The target is the YcgL domain-containing protein KDI52_06565 from a Xanthomonadales bacterium, possibly just one domain of it: MICQVYRSDTKEGLYLYLSDNEQIEDLQPELLKLIGKYTHVMELDLNSRSQLAQADIEKVKQSLSENGYYLQFPPDPVKNVLKYT

The starting design is a 94-residue minibinder: SGGGEERLRREQRELFREFKRKFRAARRAIRRDPTAPESLNKFRNLVAFFKINAFKGEYRRRAARLLRELRREYIRRAREAGDEELARRARYAQ

Predicted structure:
Amino acid sequence: MICQVYRSDTKEGLYLYLSDNEQIEDLQPELLKLIGKYTHVMELDLNSRSQLAQADIEKVKQSLSENGYYLQFPPDPVKNVLKYT
Amino acid sequence: SGGGEERLRREQRELFREFKRKFRAARRAIRRDPTAPESLNKFRNLVAFFKINAFKGEYRRRAARLLRELRREYIRRAREAGDEELARRARYAQ
């Protein structure tokens, strides 16, 4: 399972894992607004990793399959940003 | 310790090799011109690479040490250039 990893340029520690068959421009406007400006970090083959540093690899795989993306928030509890409605 | 443990050791070696390449590129850019947008971009990507991939054991200690040392150097060079906002961005990059 190949994904593309992006970092938010404006929200430190916010990472987007994007299914390789998705386009970042096609994400929901609310999600794009949350991420803001972004930069590509790496291509990641989830099947070639035993684990990830800060994310549950099985939850990442599930979210990519179900939703086409996964958001990794920074580990700061007071900065756990939920979706704005 | 069959194929699983050897595969994990190979994974860790490859991750650290890629980390070192990104580290050297970031360090070169920072030493050339800390205020260039390229320098902050390479540094932020190095940090991101460390935060995404699980480094273990000695590889984790070595990667974390290199990143910490480069962050200190970057902050110092930014302040020497009079760019306090850059120093703050280098400090809090994650």

The site centers on target strands carrying V5, R7, Y15, V41 and M42, flanked by loops around E12 and R49–A53. The binder lays its second helix against these strands, while its first helix, a loop and its C-terminus reach the flanks. All structures and binding outcomes here are computed, not measured.

## Design 1: E11P and L15K

Together, E11P and L15K are predicted to be severely detrimental to binding. In the first helix, E11 lies against target R49 and hydrogen-bonds to the S50 backbone, while L15 grazes R49. The variant has no reliable pose. Proline removes that hydrogen bond and may distort the helix, but either mutation could be responsible.

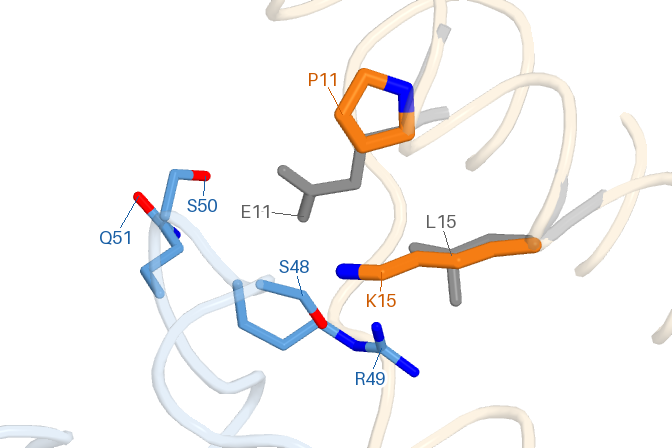
E11P and L15K overlaid on the earlier pose near target S48–Q51, with old side chains gray, new ones orange and target residues blue. These views use one predicted model apiece and draw its polar contacts as dashes; only those that persist from model to model count as bonds in the text.

## Design 2: L8F and I52F

The computed outcome of L8F with I52F is a large loss of binding. L8 only brushes target S50, whereas I52 rests on V5 and M42 and makes a backbone hydrogen bond with A53. Again, no convincing pose emerges. A ring may be too bulky at position 52, though L8F could also be to blame.

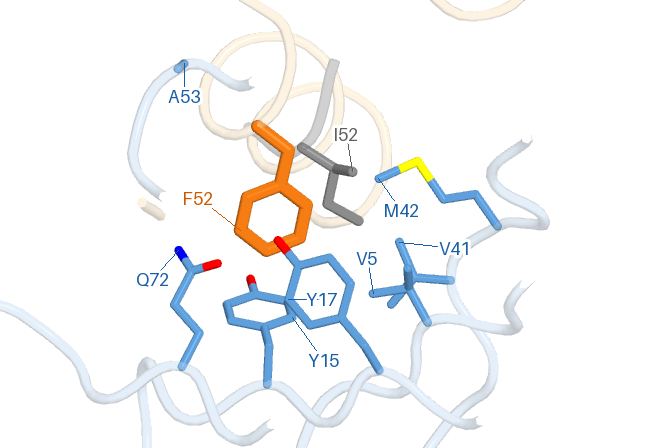
I52F among target V5, Y15, M42 and A53.

## Design 3: K56D

K56D leaves predicted binding essentially unchanged. The binder's loop lysine lies along target Q51 and hydrogen-bonds to it, while aspartate makes no lasting contact. That interaction appears dispensable, and the working design keeps K56.

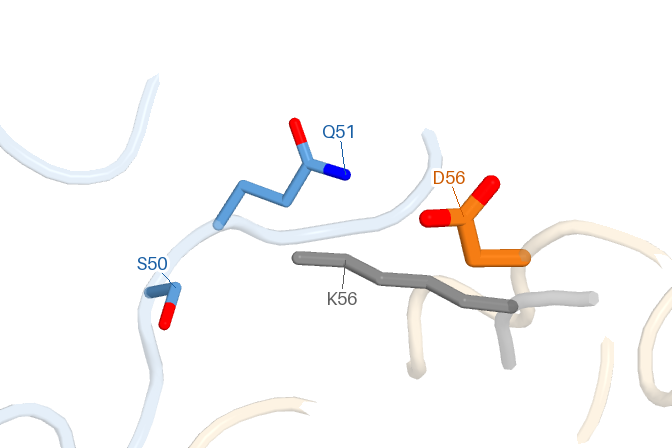
K56D beside target S50 and Q51.

## Design 4: R44N

R44N makes the binder bind worse in the prediction. From the second helix, R44 lies against target R7 and D9, hydrogen-bonds to the S8 and D9 backbone, and forms a salt bridge with E12. Asparagine keeps only the R7 contact, and binder Q94 loses its backbone bond to target G13. Length and positive charge seem useful here, despite the like charge of R7.

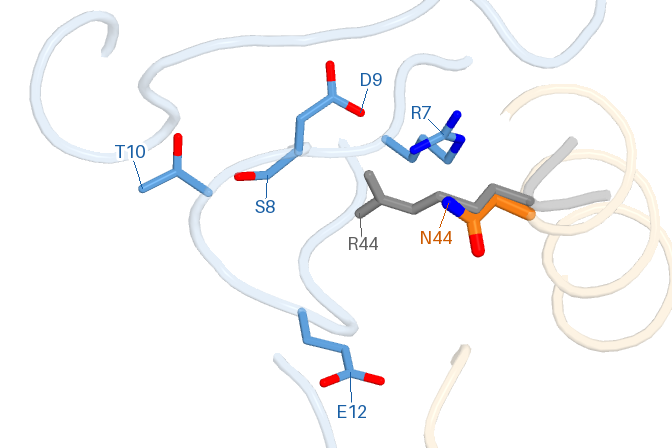
R44N beside target R7, D9 and E12.

## Design 5: R44K and K51L

When R44K and K51L are introduced, predicted binding improves. K44 gives up arginine's backbone hydrogen bonds but keeps the salt bridge to target E12. In the same helix, K51 lies against target Y15, which leucine only skims. Binder N45 also gains contact with target V41. The credit cannot be divided from this comparison, and both mutations enter the working design.

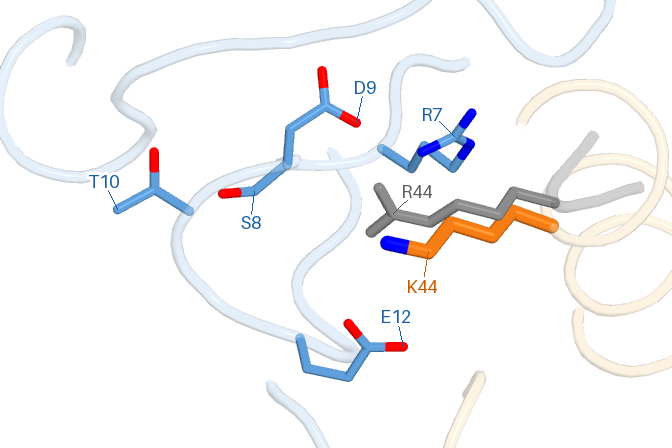
R44K beside target R7, D9 and E12.

## Design 6: A54K

A54K strongly disfavors modelled binding. The loop alanine nestles against target Q51 and L52, whereas lysine touches Q51 and A53. Binder I52, K56 and Q94 also lose contacts with target V5, Q51 and G13, respectively. The long side chain probably unseats the loop, with effects across the interface.

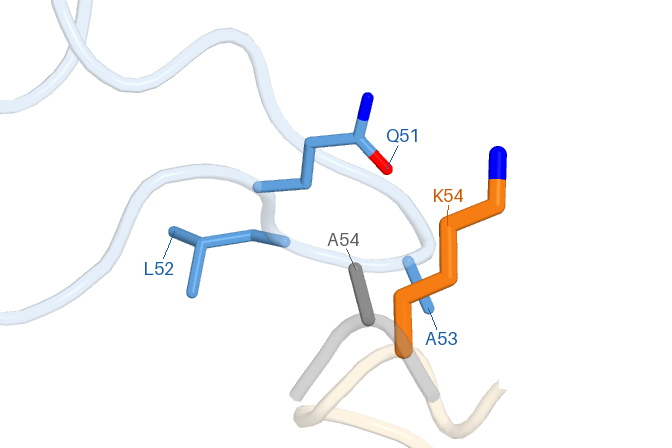
A54K against target Q51, L52 and A53.

## Design 7: L8V and E11A

L8V with E11A is predicted to be highly detrimental. Neither new side chain stays in touch with the target, so the first helix loses its hold on R49 and S50. The pose shifts, separating binder I52 from target V5. The missing glutamate hydrogen bonds are a plausible cause, but L8V may contribute.

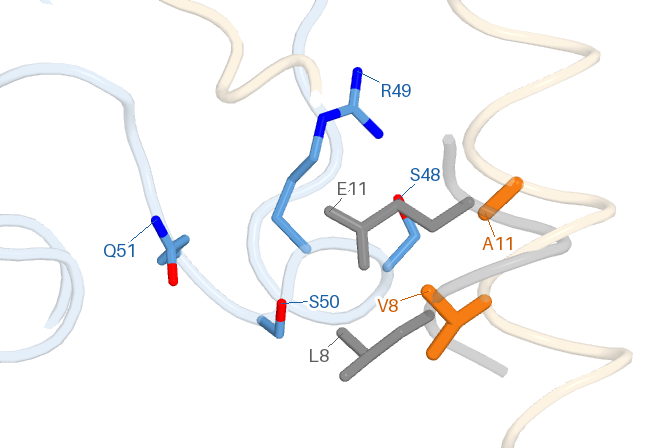
E11A and L8V near target S48–Q51.

## Design 8: K22R

The outcome of K22R is a predicted gain in binding. Lysine in the first helix scarcely reaches target V41, while arginine hydrogen-bonds to its backbone. The guanidinium group's greater reach and additional donors likely suit this strand. R22 joins the working design.

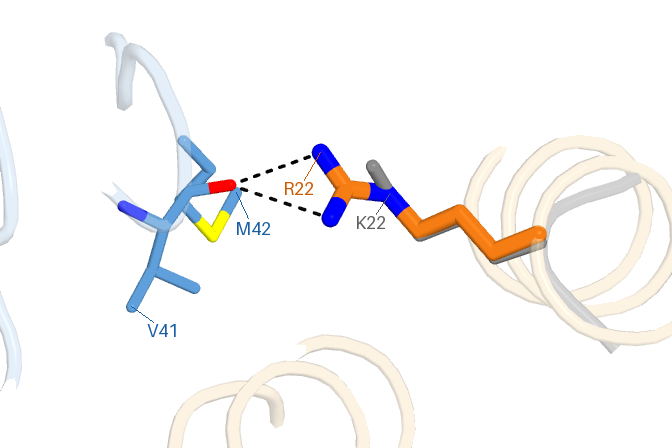
K22R beside target V41 and M42.

## Design 9: K44R

K44R makes no real difference to computed binding. Arginine recovers its bonds to the target's S8 and D9 backbone, yet the E12 salt bridge, which both residues make, seems to matter more. This also hints that K51L drove the gain in design 5. K44 stays.

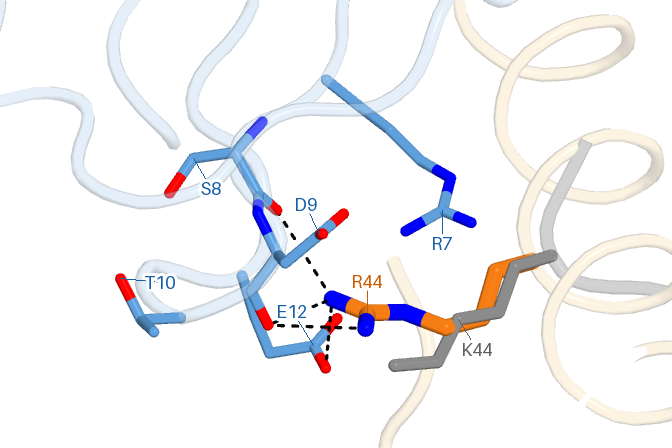
K44R beside target R7, S8, D9 and E12.

## Design 10: L8T

With L8T, the binder is expected to bind far worse. No dependable pose remains, which leucine's glancing contact with target S50 does not explain. Perhaps leucine stabilizes the first helix in a way the other residues tried cannot. The losses in designs 2 and 7 could therefore also stem from position 8.

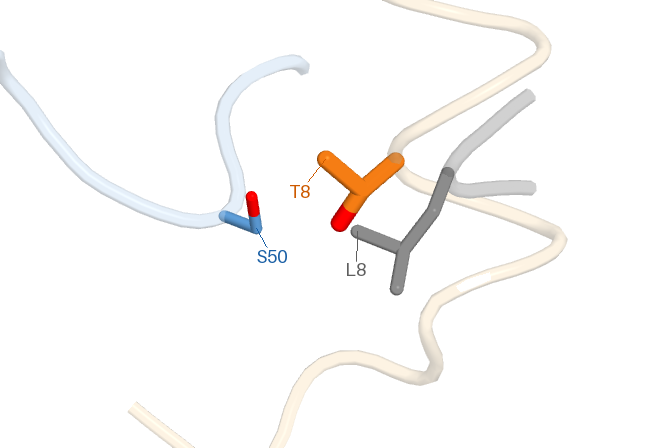
L8T overlaid on the earlier pose near target S50.

## Design 11: A54S and A93E

When A54S and A93E enter the working design, predicted binding declines. Serine preserves alanine's contacts with target Q51 and L52 and adds a hydrogen bond to Q51. Near the C-terminus, E93 loses alanine's faint contact with target E12, and the binder's Q94 backbone stops bonding to it. Repulsion between the glutamates is plausible, although serine's effect is not isolated.

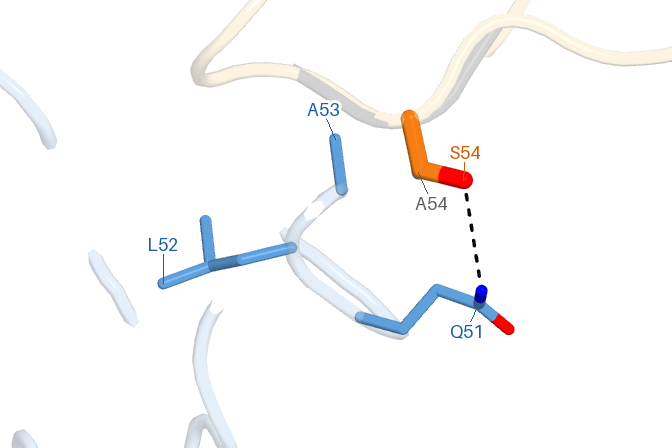
A54S against target Q51, L52 and A53.

## Design 12: R60A and Q94R

R60A with Q94R is neutral for modelled binding. Position 60, in the third helix, makes no persistent target contact either way. R94 touches target E12 and bonds to it through the backbone, just as glutamine does, suggesting that side-chain identity is secondary here. Neither mutation is kept.

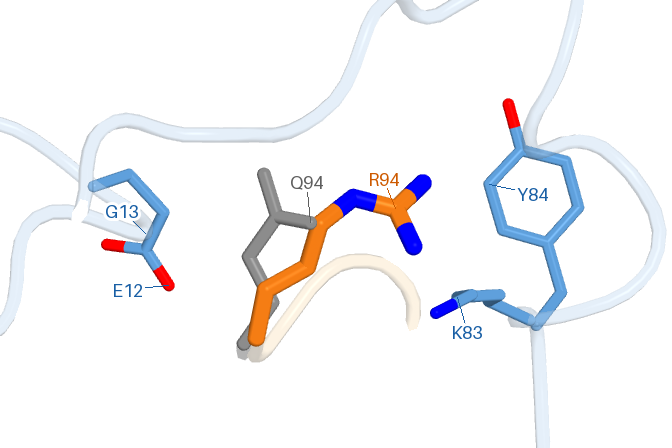
Q94R near target E12, G13, K83 and Y84.

## Design 13: L51S and L67V

L51S with L67V is predicted to benefit binding. Serine, like leucine, only skims target Y15, A53 and Q54, and position 67 in the third helix makes no stable target contact. Binder Q94 gains hydrogen bonds to target E12 and Y15. The effect may be indirect, and the contacts do not reveal which mutation causes it. Both are carried forward.

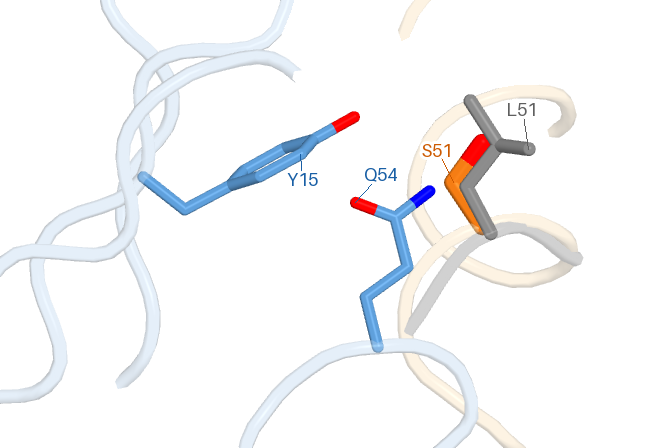
L51S near target Y15 and Q54.

## Design 14: E11N

The computed result of E11N is a loss of binding. Glutamate lies against target R49 and bonds to both the backbone and side chain of S50, whereas asparagine bonds only to the S48 backbone. Binder I52 also loses target M42, despite new contacts from N53 and K56. Glutamate's reach, and perhaps its charge, appear to suit this loop.

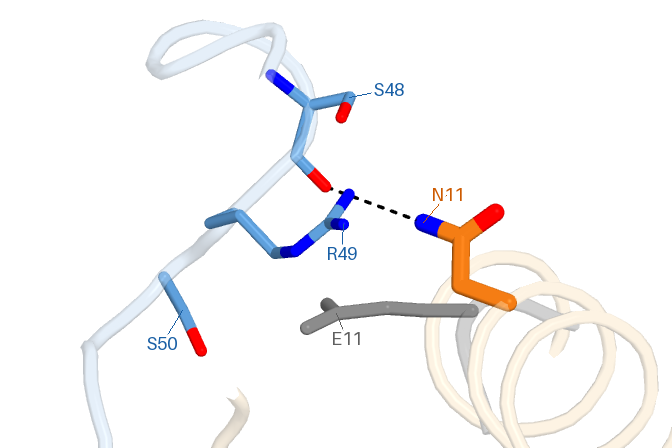
E11N beside target S48, R49 and S50.

## Design 15: N41R and A54F

N41R and A54F together weaken predicted binding. In the second helix, N41 hydrogen-bonds to target R7, while arginine instead lies against T39. F54 adds target A53 to alanine's contacts, but binder I52 loses M42 and K56 loses Q51. Either the lost R7 bond or crowding in the loop could account for it.

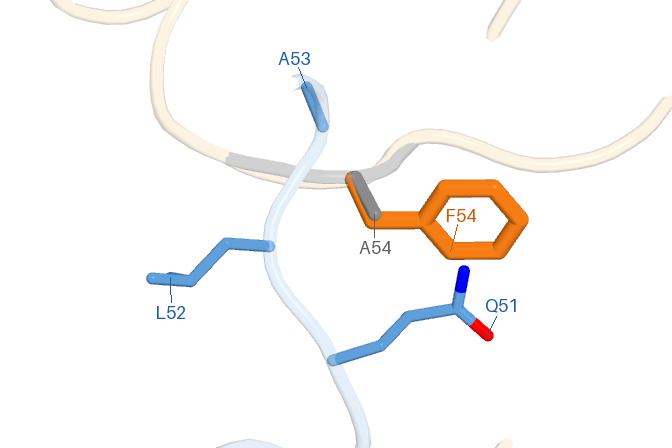
A54F against target Q51, L52 and A53.

## Design 16: N53H and A54K

N53H with A54K heavily disfavors binding in the model. Histidine trades the loop asparagine's hydrogen bond to target R49 for contact with M42. K54 lies against L52 and A53, losing Q51, and binder I52 again parts from target V5. This echoes design 6, so lysine alone might suffice.

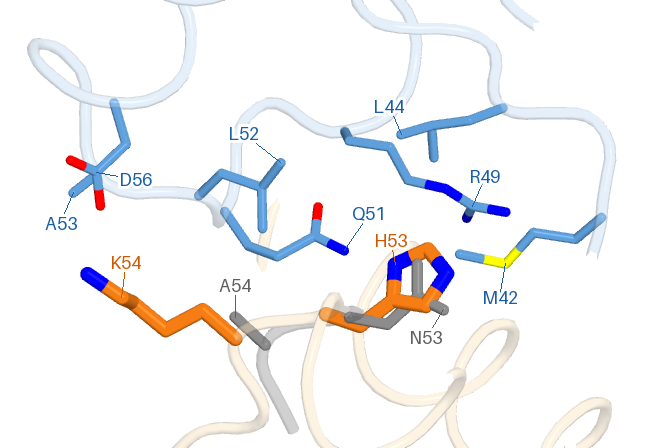
A54K and N53H near target M42, R49, Q51, L52 and A53.

## What the target wants

The best overall is design 13, which differs from the start by K22R, R44K, K51S and L67V and is predicted to bind far better, with a confidently modelled interface: SGGGEERLRREQRELFREFKRRFRAARRAIRRDPTAPESLNKFKNLVAFFSINAFKGEYRRRAARLVRELRREYIRRAREAGDEELARRARYAQ

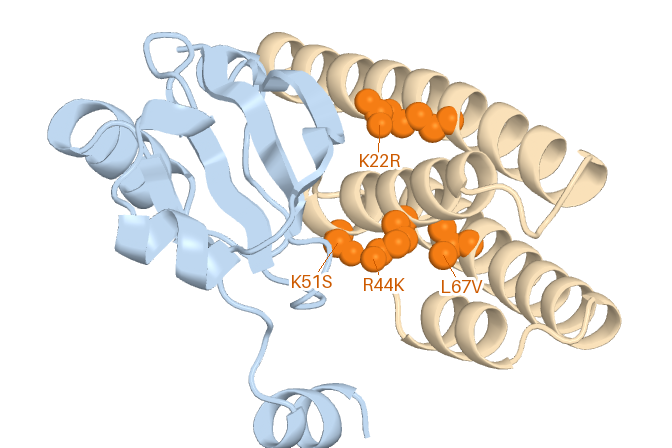
The final complex, with the target pale blue, the binder pale orange and mutated side chains as orange spheres.

The predictions favor a hydrophobic center, with binder A48, F49 and I52 covering target V5, Y15, V41 and M42, although none of the three is varied alone. Around it, they favor glutamate at 11 for target R49 and S50, arginine at 22 for the V41 backbone, and lysine or arginine at 44 for E12. The best design also keeps binder N41 and N45 bonded to target R7, N53 to R49, and the Q94 backbone to E12, G13 and Y15.

Position 54 does best as alanine and position 8 as leucine, while 56, 60 and 94 tolerate the substitutions tried. Serine at 51 with valine at 67 is favored as a pair. The predictions argue against replacing L8, shortening E11, putting a short neutral residue at 44, or adding bulk, especially lysine, at 54.